# Fitting an antibody Fv to ferrous iron transport protein A

How does an antibody grip a surface where oily side chains, exposed backbone and charges lie side by side? The site on ferrous iron transport protein A from Clostridia poses this problem: burying hydrophobic groups pays, but burying polar ones without partners costs. All structures here are modelled, and computation rather than experiment decides whether a mutation helps, harms or preserves binding.

Target: MYDLWGVGVGLSARIKTHDNSPENAAMRRRLMDIGFTEGAEIECVLAAPGGGIKAYLVRGSVIALREGDARLIKTGEAYAK

Starting Fv: VH: EVQLVESGGGLVQPKGSLKLSCAASGFTFSNYLMNWVRQAPGKGLEWVARIMNPLLDYVTYYADSVKDRFTISRDDSQSMLYLQMNNLKTEDTAMYYCVRGVIDYWGQGTSVTVSS VL: DIQMTQSPASLSASVGETVTITCRASGNIGNDLAWFQQKQGKSPQLLVYNARRLADGVPSRFSGSGSGTQYSLKINSLQPEDFGSYYCQHLTISSATFGGGTKLEIK

Predicted structure:
């Protein structure tokens, strides 16, 4: 199983689904409103030197996410564009 | 069309203060981390500060040269980015650019001169 | 923090020539490197990100290369509109560092 956190800098993936846990419903909705939706292509463009944060290009926006939030987004296998 | 319009620059004496503004339009401002970058006359580019998107609780980062003197902030309801500059020094003299995201779009800049 | 050393500081070339600008990082930056063009009196514009990916709308005569600590921007078949200053940049979530710049003058 792949998730957004597993996408390395410079790599892309397509979003397949989200974590369905009730405790994450509000964050899941916020992520979907921003553009992390099924079928969207995302690219990891930055990572924090100390870990724990990555920035992603999705639907023309660059959004930074914490590891825990990025892991809520499930993807296909990462690839180079 | 993406627009970033800086304002608030001017002439100020050393140890003075100045607040820069950047009005953003043409994109969903709250989706982007934002930066200030400066360029001293005839010199290269220097990153100054960054403020993250709301999902990162607006966490801020600063270059060592401005830490504890400058404060970056934003108002997402008005699509505004700010830079409060305190205890200004002559070496802060520069053109200050508002910069979107991972530095993909730049405003035209606002000029700051710190001189006795 | 990572320091970026850019060379040459200035360069003169004729239209049609190929030029190469280099940037050396003080440590391995893992292709987290961008190149910017700044024409006189204008704001910088992104040319290359992730060391070798061209930004949208950038002509294919521009290319980025390198890895580890050594990176290059190549401009094939130099055009009159290419004159100006060029900067490399290392970018992380918490910081950004620019090279000192290269002024490219067209003979």
């Amino acid at each position: 199983m792949y998730d957004l956190w597993g996408v390395g800098v410079g790599l892309s993936a397509r979003i397949k689904t989200h974590d369905n846990s009730p405790e994450n419903a509000a964050m899941r909705r916020r992520l979907m409103d921003i553009g992390f939706t099924e079928g969207a292509e995302i690219e990891c463009v930055l990572a924090a030197p100390g870990g724990g944060i990555k920035a992603y290009l999705v639907r023309g926006s660059v959004i930074a996410l914490r590891e825990g939030d990025a892991r809520l987004i499930k993807t296909g296998e990462a690839y180079a564009k | 069309e993406v627009q970033l319009v800086e304002s608030g620059g001017g002439l100020v004496q050393p140890k003075g203060s100045l607040k820069l503004s950047c009005a953003a339009s043409g994109f969903t401002f709250s989706n982007y981390l934002m930066n200030w970058v400066r360029q001293a006359p005839g010199k290269g580019l220097e990153w100054v500060a960054r403020i993250m998107n709301p999902l990162l609780d607006y966490v801020t980062y600063y270059a060592d040269s401005v830490k504890d003197r400058f404060t970056i902030s934003r108002d997402d309801s008005q699509s505004m980015l700010y830079l409060q500059m305190n205890n200004l020094k002559t070496e802060d003299t520069a053109m200050y650019y508002c910069v979107r995201g991972v530095i993909d779009y730049w405003g035209q800049g606002t000029s700051v001169t710190v001189s006795s | 923090d990572i320091q970026m050393t850019q060379s040459p500081a200035s360069l003169s070339a004729s239209v049609g020539e190929t030029v190469t600008i280099t940037c050396r990082a003080s440590g391995n930056i893992g292709n987290d490197l961008a190149w910017f063009q700044q024409k006189q009196g204008k704001s910088p514009q992104l040319l290359v990100y992730n060391a070798r990916r061209l930004a949208d709308g950038v002509p294919s005569r521009f290319s980025g290369s390198g890895s580890g600590t050594q990176y290059s921007l190549k401009i094939n078949s130099l055009q009159p509109e290419d004159f100006g200053s060029y900067y490399c940049q290392h970018l992380t979530i918490s910081s950004a560092t620019f090279g000192g710049g290269t002024k490219l003058e067209i003979k």

Numbering runs sequentially along each chain, with HC and LC marking the binder's heavy and light chains. Each mutant is built on and compared with the incumbent, the best design so far.

## HC L55I and HC D57G

HC L55 rests on target M27 and I34, while HC D57 forms a salt bridge with target R66. Following these mutations, predicted binding is much impaired. No reliable pose emerges. Glycine cannot make the salt bridge, and isoleucine may fit the helical patch poorly.

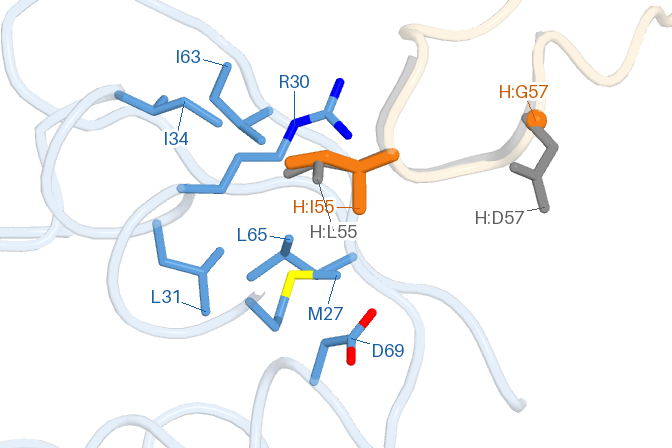
HC L55I and D57G near target M27, I34 and I63, with old side chains gray, new ones orange and target residues blue. Dashes in these pictures mark polar contacts in a single prediction; the text follows the consensus of the predictions, so the two can differ.

## HC L33D and LC D32Y

HC L33 grazes target V62 and A64, and LC D32 grazes target V9. For this pair, modelled binding worsens sharply. LC Y32 packs against target V9, L46 and A47, but HC D33 only brushes target A64. A carboxylate beside nonpolar residues may cost more than the tyrosine gains.

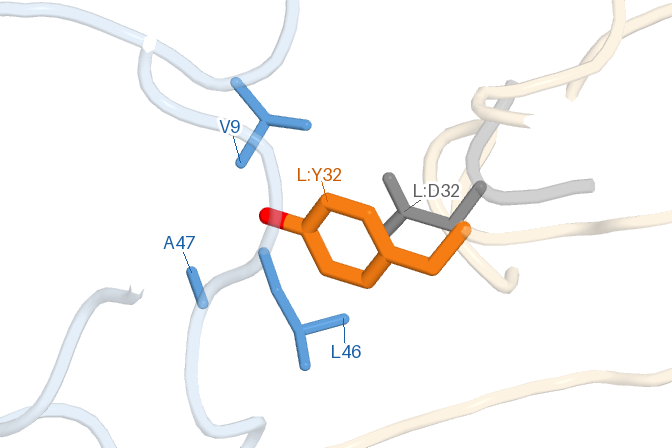
LC D32Y beside target V9, L46 and A47.

## HC V102Y and LC T92D

HC V102 sits against target V45, L46 and V62, and LC T92 against target P49. The mutant is predicted to bind far more loosely than the incumbent. Its placement is uncertain, but a bulky ring or a new charge could each disturb these nonpolar contacts.

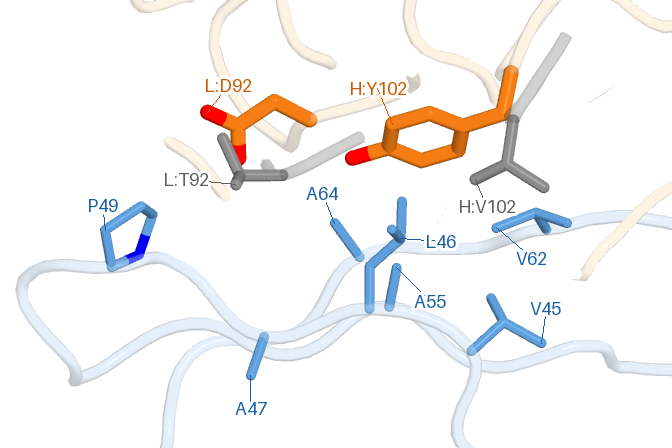
HC V102Y and LC T92D with target V45, L46, P49 and V62.

## LC D32L and LC L91Q

LC D32 hardly reaches target V9, while LC L91 leans on target L46. With both replaced, binding rises, per the model. LC L32 packs on target V9 and L46, and LC Q91 keeps the L46 contact. Trading a charge for leucine plausibly suits this oily patch, although neither mutation is tested alone. This mutant becomes the incumbent.

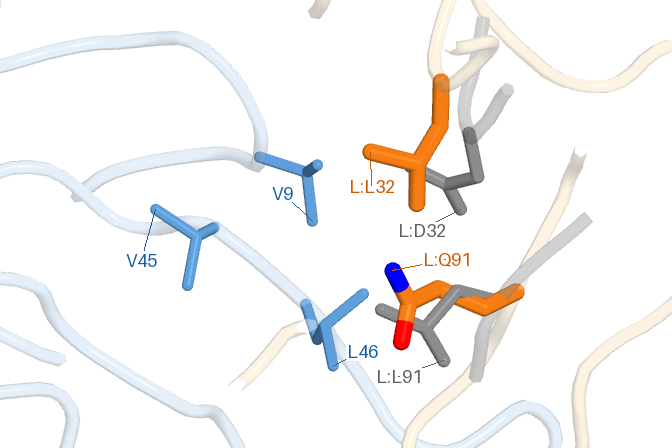
LC D32L and L91Q near target V9, V45 and L46.

## HC I103L and LC G30N

Neither HC I103 nor LC G30 touches the target consistently. Following these mutations, the complex shows improved predicted binding. The new residues make no lasting contact either, so contacts do not explain the gain. Both are carried forward.

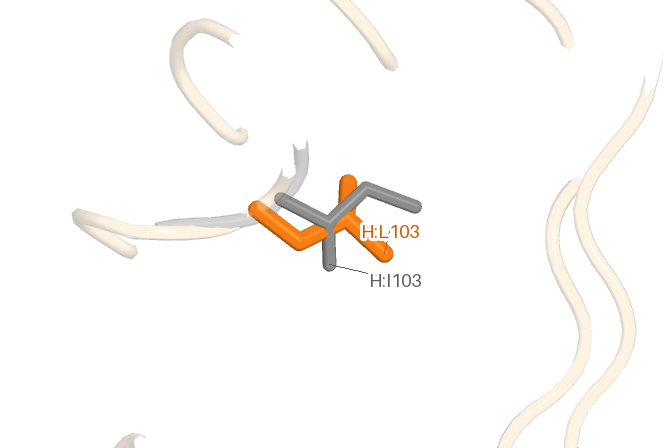
HC I103L, with no target residue near enough to draw.

## HC N31K and LC I93L

HC N31 hydrogen-bonds to target S61 and the backbones of I34 and V62. LC I93 nestles among target L46, A47, A48, I53, K54 and A55. Here, computed binding worsens greatly. HC K31 packs on target I34, S61 and I63 but loses the S61 and V62 bonds. LC L93 keeps a backbone bond to target A47 but stops packing on A47, K54 and A55, suggesting that the position of a side chain's branch matters.

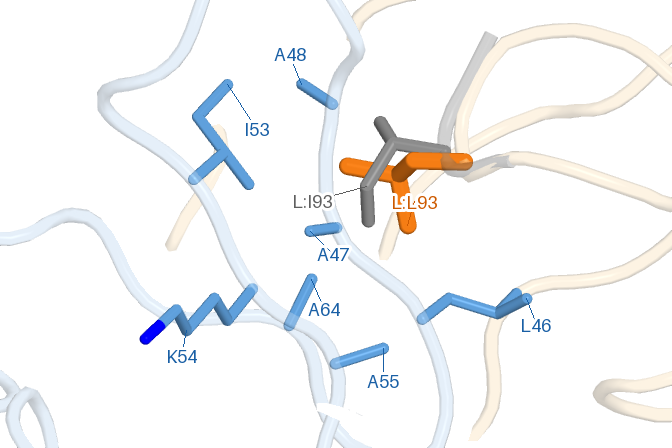
LC I93L among target L46, A47, A48, I53, K54 and A55.

## HC N53P and LC Q91I

HC N53 lies on target I63 and A64 and hydrogen-bonds to the A64 backbone. LC Q91 contacts target L46. The model expects far looser binding from this mutant. HC P53 loses steady contact, and LC I91 only skims target L46. Proline has no hydrogen-bond donor and may also distort the loop.

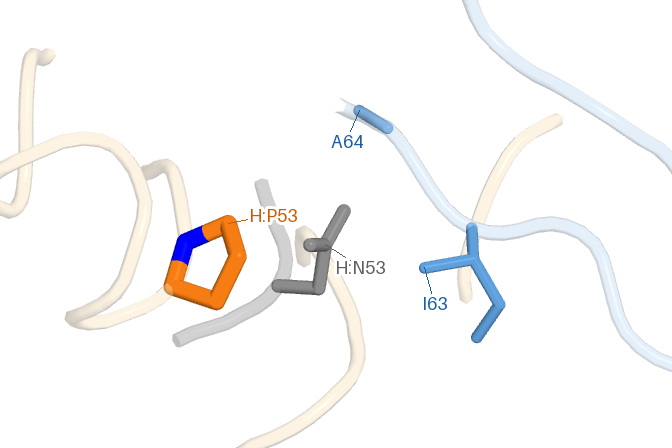
HC N53P next to target I63 and A64.

## LC R53E and LC I93Q

LC R53 lies near the like-charged target K81 and, in the starting design, pairs with target E43. LC I93 occupies the hollow around target L46 and I53. With these mutations, modelled binding drops steeply. No dependable pose results. Glutamate might suit target K81 yet repel E43, while glutamine brings an amide into a largely nonpolar hollow.

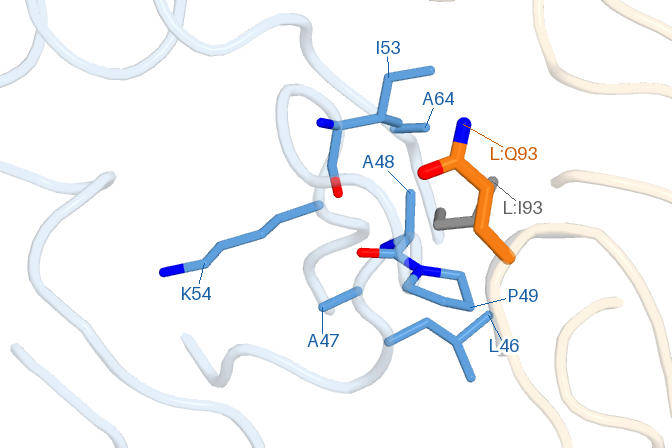
LC I93Q, laid onto the incumbent's pose, near target L46, A47, A48 and I53.

## HC L56I and HC V102I

HC L56 covers target I53, A64, L65 and R66, and HC V102 meets target V45 and L46. Following these mutations, predicted binding improves. Both isoleucines keep those partners, and the HC I56 backbone gains a hydrogen bond to target R66. HC L55 now also packs on target I63 and L65, although HC N31 lets go of target S61. Small shape changes seem to seat the loops better, and this mutant takes over as incumbent.

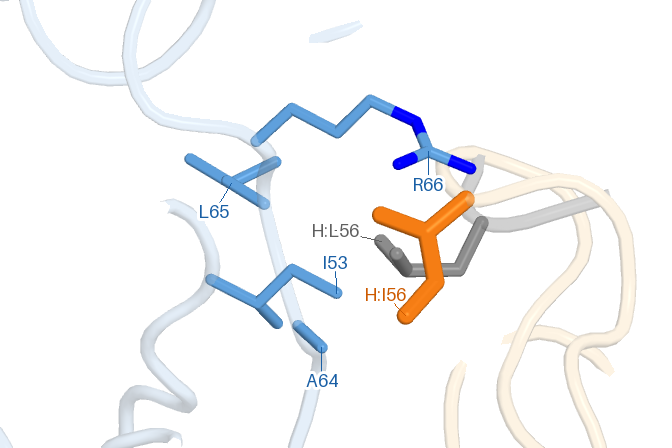
HC L56I against target I53, A64, L65 and R66.

## HC L55P and LC I93F

HC L55 now spans target M27, R30, I34, I63 and L65, while LC I93 still fills its hollow. The predicted consequence of this pair is much worse binding. The model cannot settle on a pose. Proline probably lacks leucine's reach, and phenylalanine may crowd the hollow.

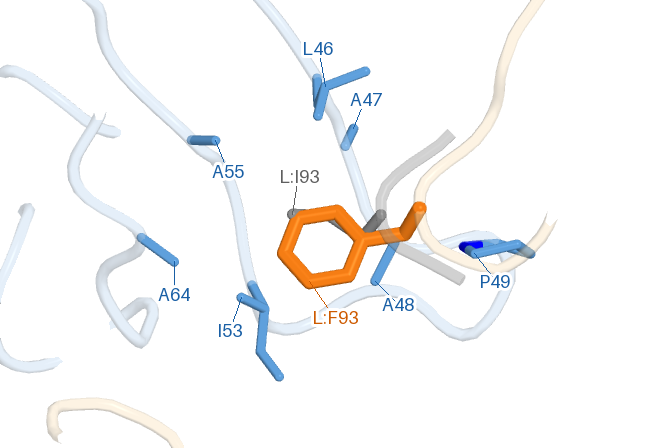
LC I93F with target L46, A47, A48, I53 and A55.

## HC L33D and LC L32F

HC L33 packs on target V62 and shares a backbone hydrogen bond with it. LC L32 touches target V9. This mutant is expected to bind far more weakly than the incumbent. LC F32 meets target V45, L46 and V62 instead, HC D33 loses the backbone bond, and HC Y32 leaves target G60 and V62. The aspartate may be unsettling the loop's hold on this strand.

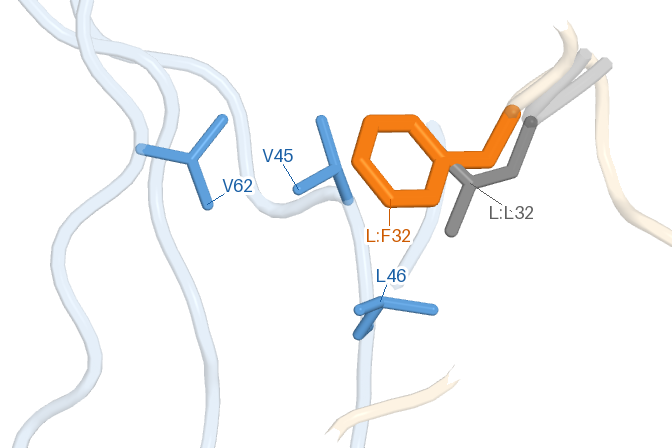
LC L32F near target V45, L46 and V62, with the old binder laid onto the new pose.

## HC L33D and HC I56L

HC L33 holds target V62, and HC I56 lies across target I53 and A64 to R66. With the aspartate and the restored leucine, binding falls heavily, per the model. HC D33 merely grazes target A64, and HC L56 loses target L65 and the R66 hydrogen bond. HC L33D has now fared badly with different partners, which makes its charge a likely culprit.

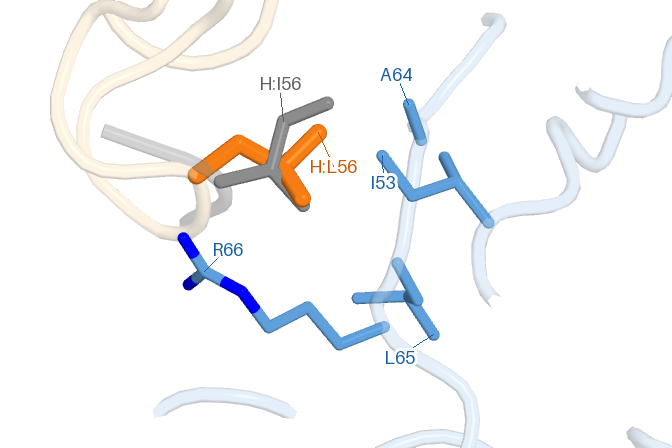
HC I56L beside target I53, A64, L65 and R66.

## HC Y32M and HC L33Y

HC Y32 hydrogen-bonds to the target G60 backbone and packs along G60 to V62, beside HC L33 on target V62. Following these mutations, predicted binding is impaired. Both new residues still touch target V62, but their hydrogen bonds are gone, although HC R100 picks up target G60. Packing alone apparently cannot replace the original arrangement.

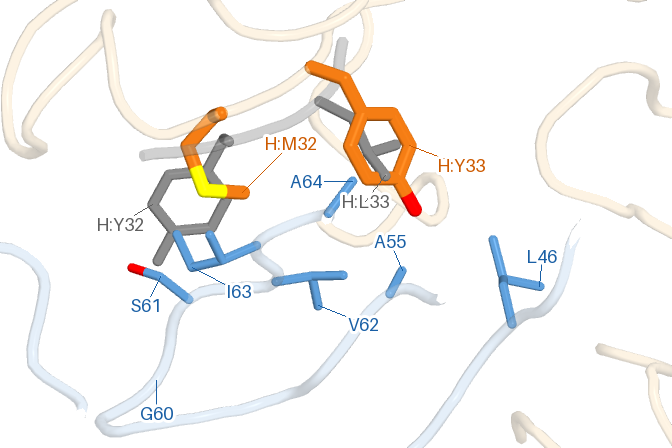
HC Y32M and L33Y along target G60, S61 and V62.

## HC L33R and HC R50Y

HC L33 sits on target V62, and HC R50 just reaches target L46. For this combination, computed binding worsens markedly. HC R33 only brushes target L46, HC Y50 finds no steady partner, and HC N53 and L55 slip off target I63. Positive charge seems no more welcome at HC 33 than negative.

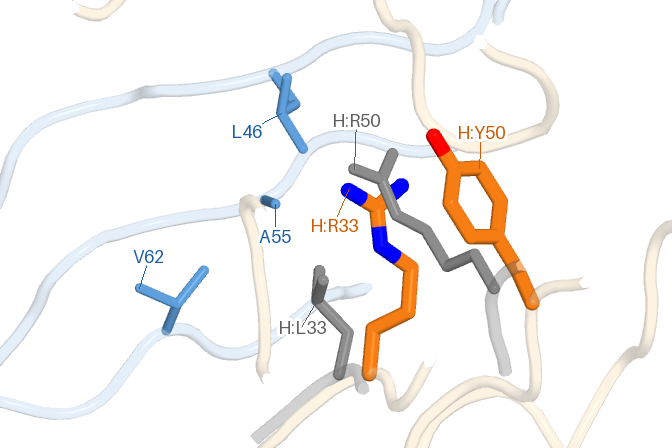
HC L33R and R50Y near target L46, A55 and V62.

## HC N31A and LC L32F

HC N31 rests on target I34, and LC L32 on target V9. The mutant is predicted to bind more loosely than the incumbent. LC F32 touches target V9 and A47. The backbone bond to target V62 passes from HC L33 to HC A31, and HC L55 loses target I63, hinting at a less favorable seating of the loops.

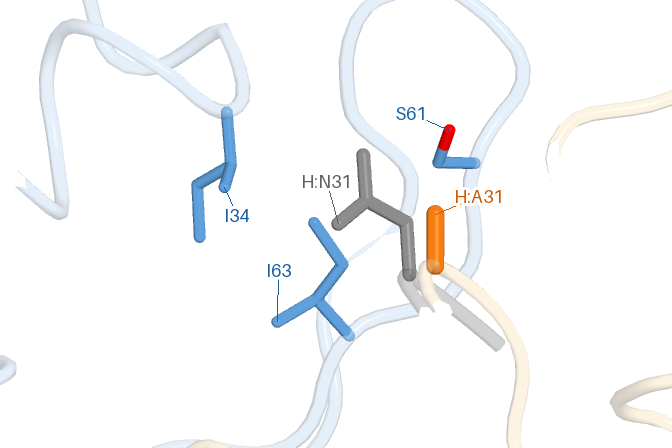
HC N31A near target I34, S61 and I63.

## HC L33R and HC D57E

HC L33 contacts target V62, and HC D57 pairs with target R66. With these mutations, modelled binding drops a long way. No trustworthy pose appears. Glutamate preserves the charge at HC 57, so arginine is the likelier cause, although the extra length could also matter.

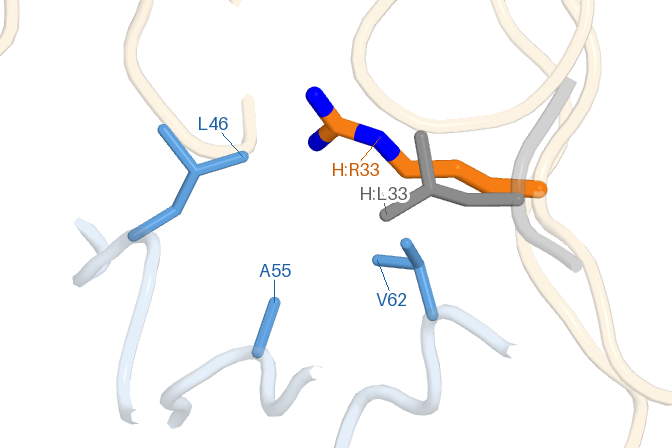
HC L33R with target L46, A55 and V62.

## The final design

The best design carries HC L56I, V102I and I103L with LC G30N, D32L and L91Q. It is predicted to bind far better than the starting Fv, with a confidently modelled interface.

Final Fv: VH: EVQLVESGGGLVQPKGSLKLSCAASGFTFSNYLMNWVRQAPGKGLEWVARIMNPLIDYVTYYADSVKDRFTISRDDSQSMLYLQMNNLKTEDTAMYYCVRGILDYWGQGTSVTVSS VL: DIQMTQSPASLSASVGETVTITCRASGNINNLLAWFQQKQGKSPQLLVYNARRLADGVPSRFSGSGSGTQYSLKINSLQPEDFGSYYCQHQTISSATFGGGTKLEIK

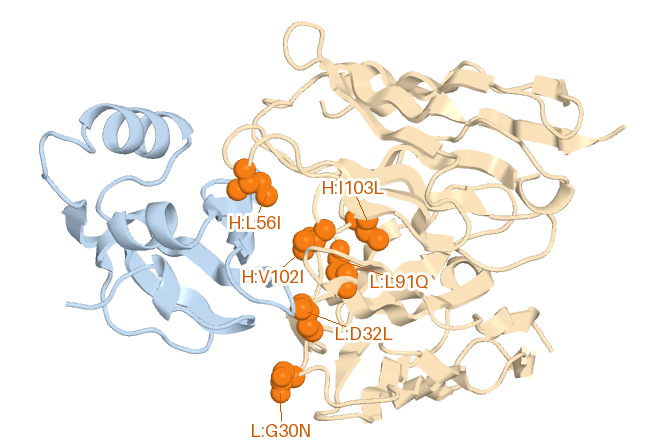
The final complex, with the target pale blue, the binder pale orange and side chains that differ from the start as orange spheres.

## What this target wants

The predictions favor closely fitted aliphatic side chains: leucine at HC 55 against target M27 and I34, leucine at HC 33 on target V62, and leucine at LC 32 on target V9. Isoleucine suits HC 56 over target I53 and A64, HC 102 on target V45 and L46, and LC 93 in the hollow spanning target L46 to A55.

They also favor keeping the polar anchors. HC Y32, L33 and N53 bond to the backbone of target G60, V62 and A64, respectively. HC D57 pairs with target R66, and LC N50 and R53 engage target E43.

The predictions discourage charge at HC 33, proline at HC 53 or 55, aromatic rings at LC 32 or HC 102, and the tested replacements for LC I93. Because every mutant changes two residues, the advice for any single position remains an inference.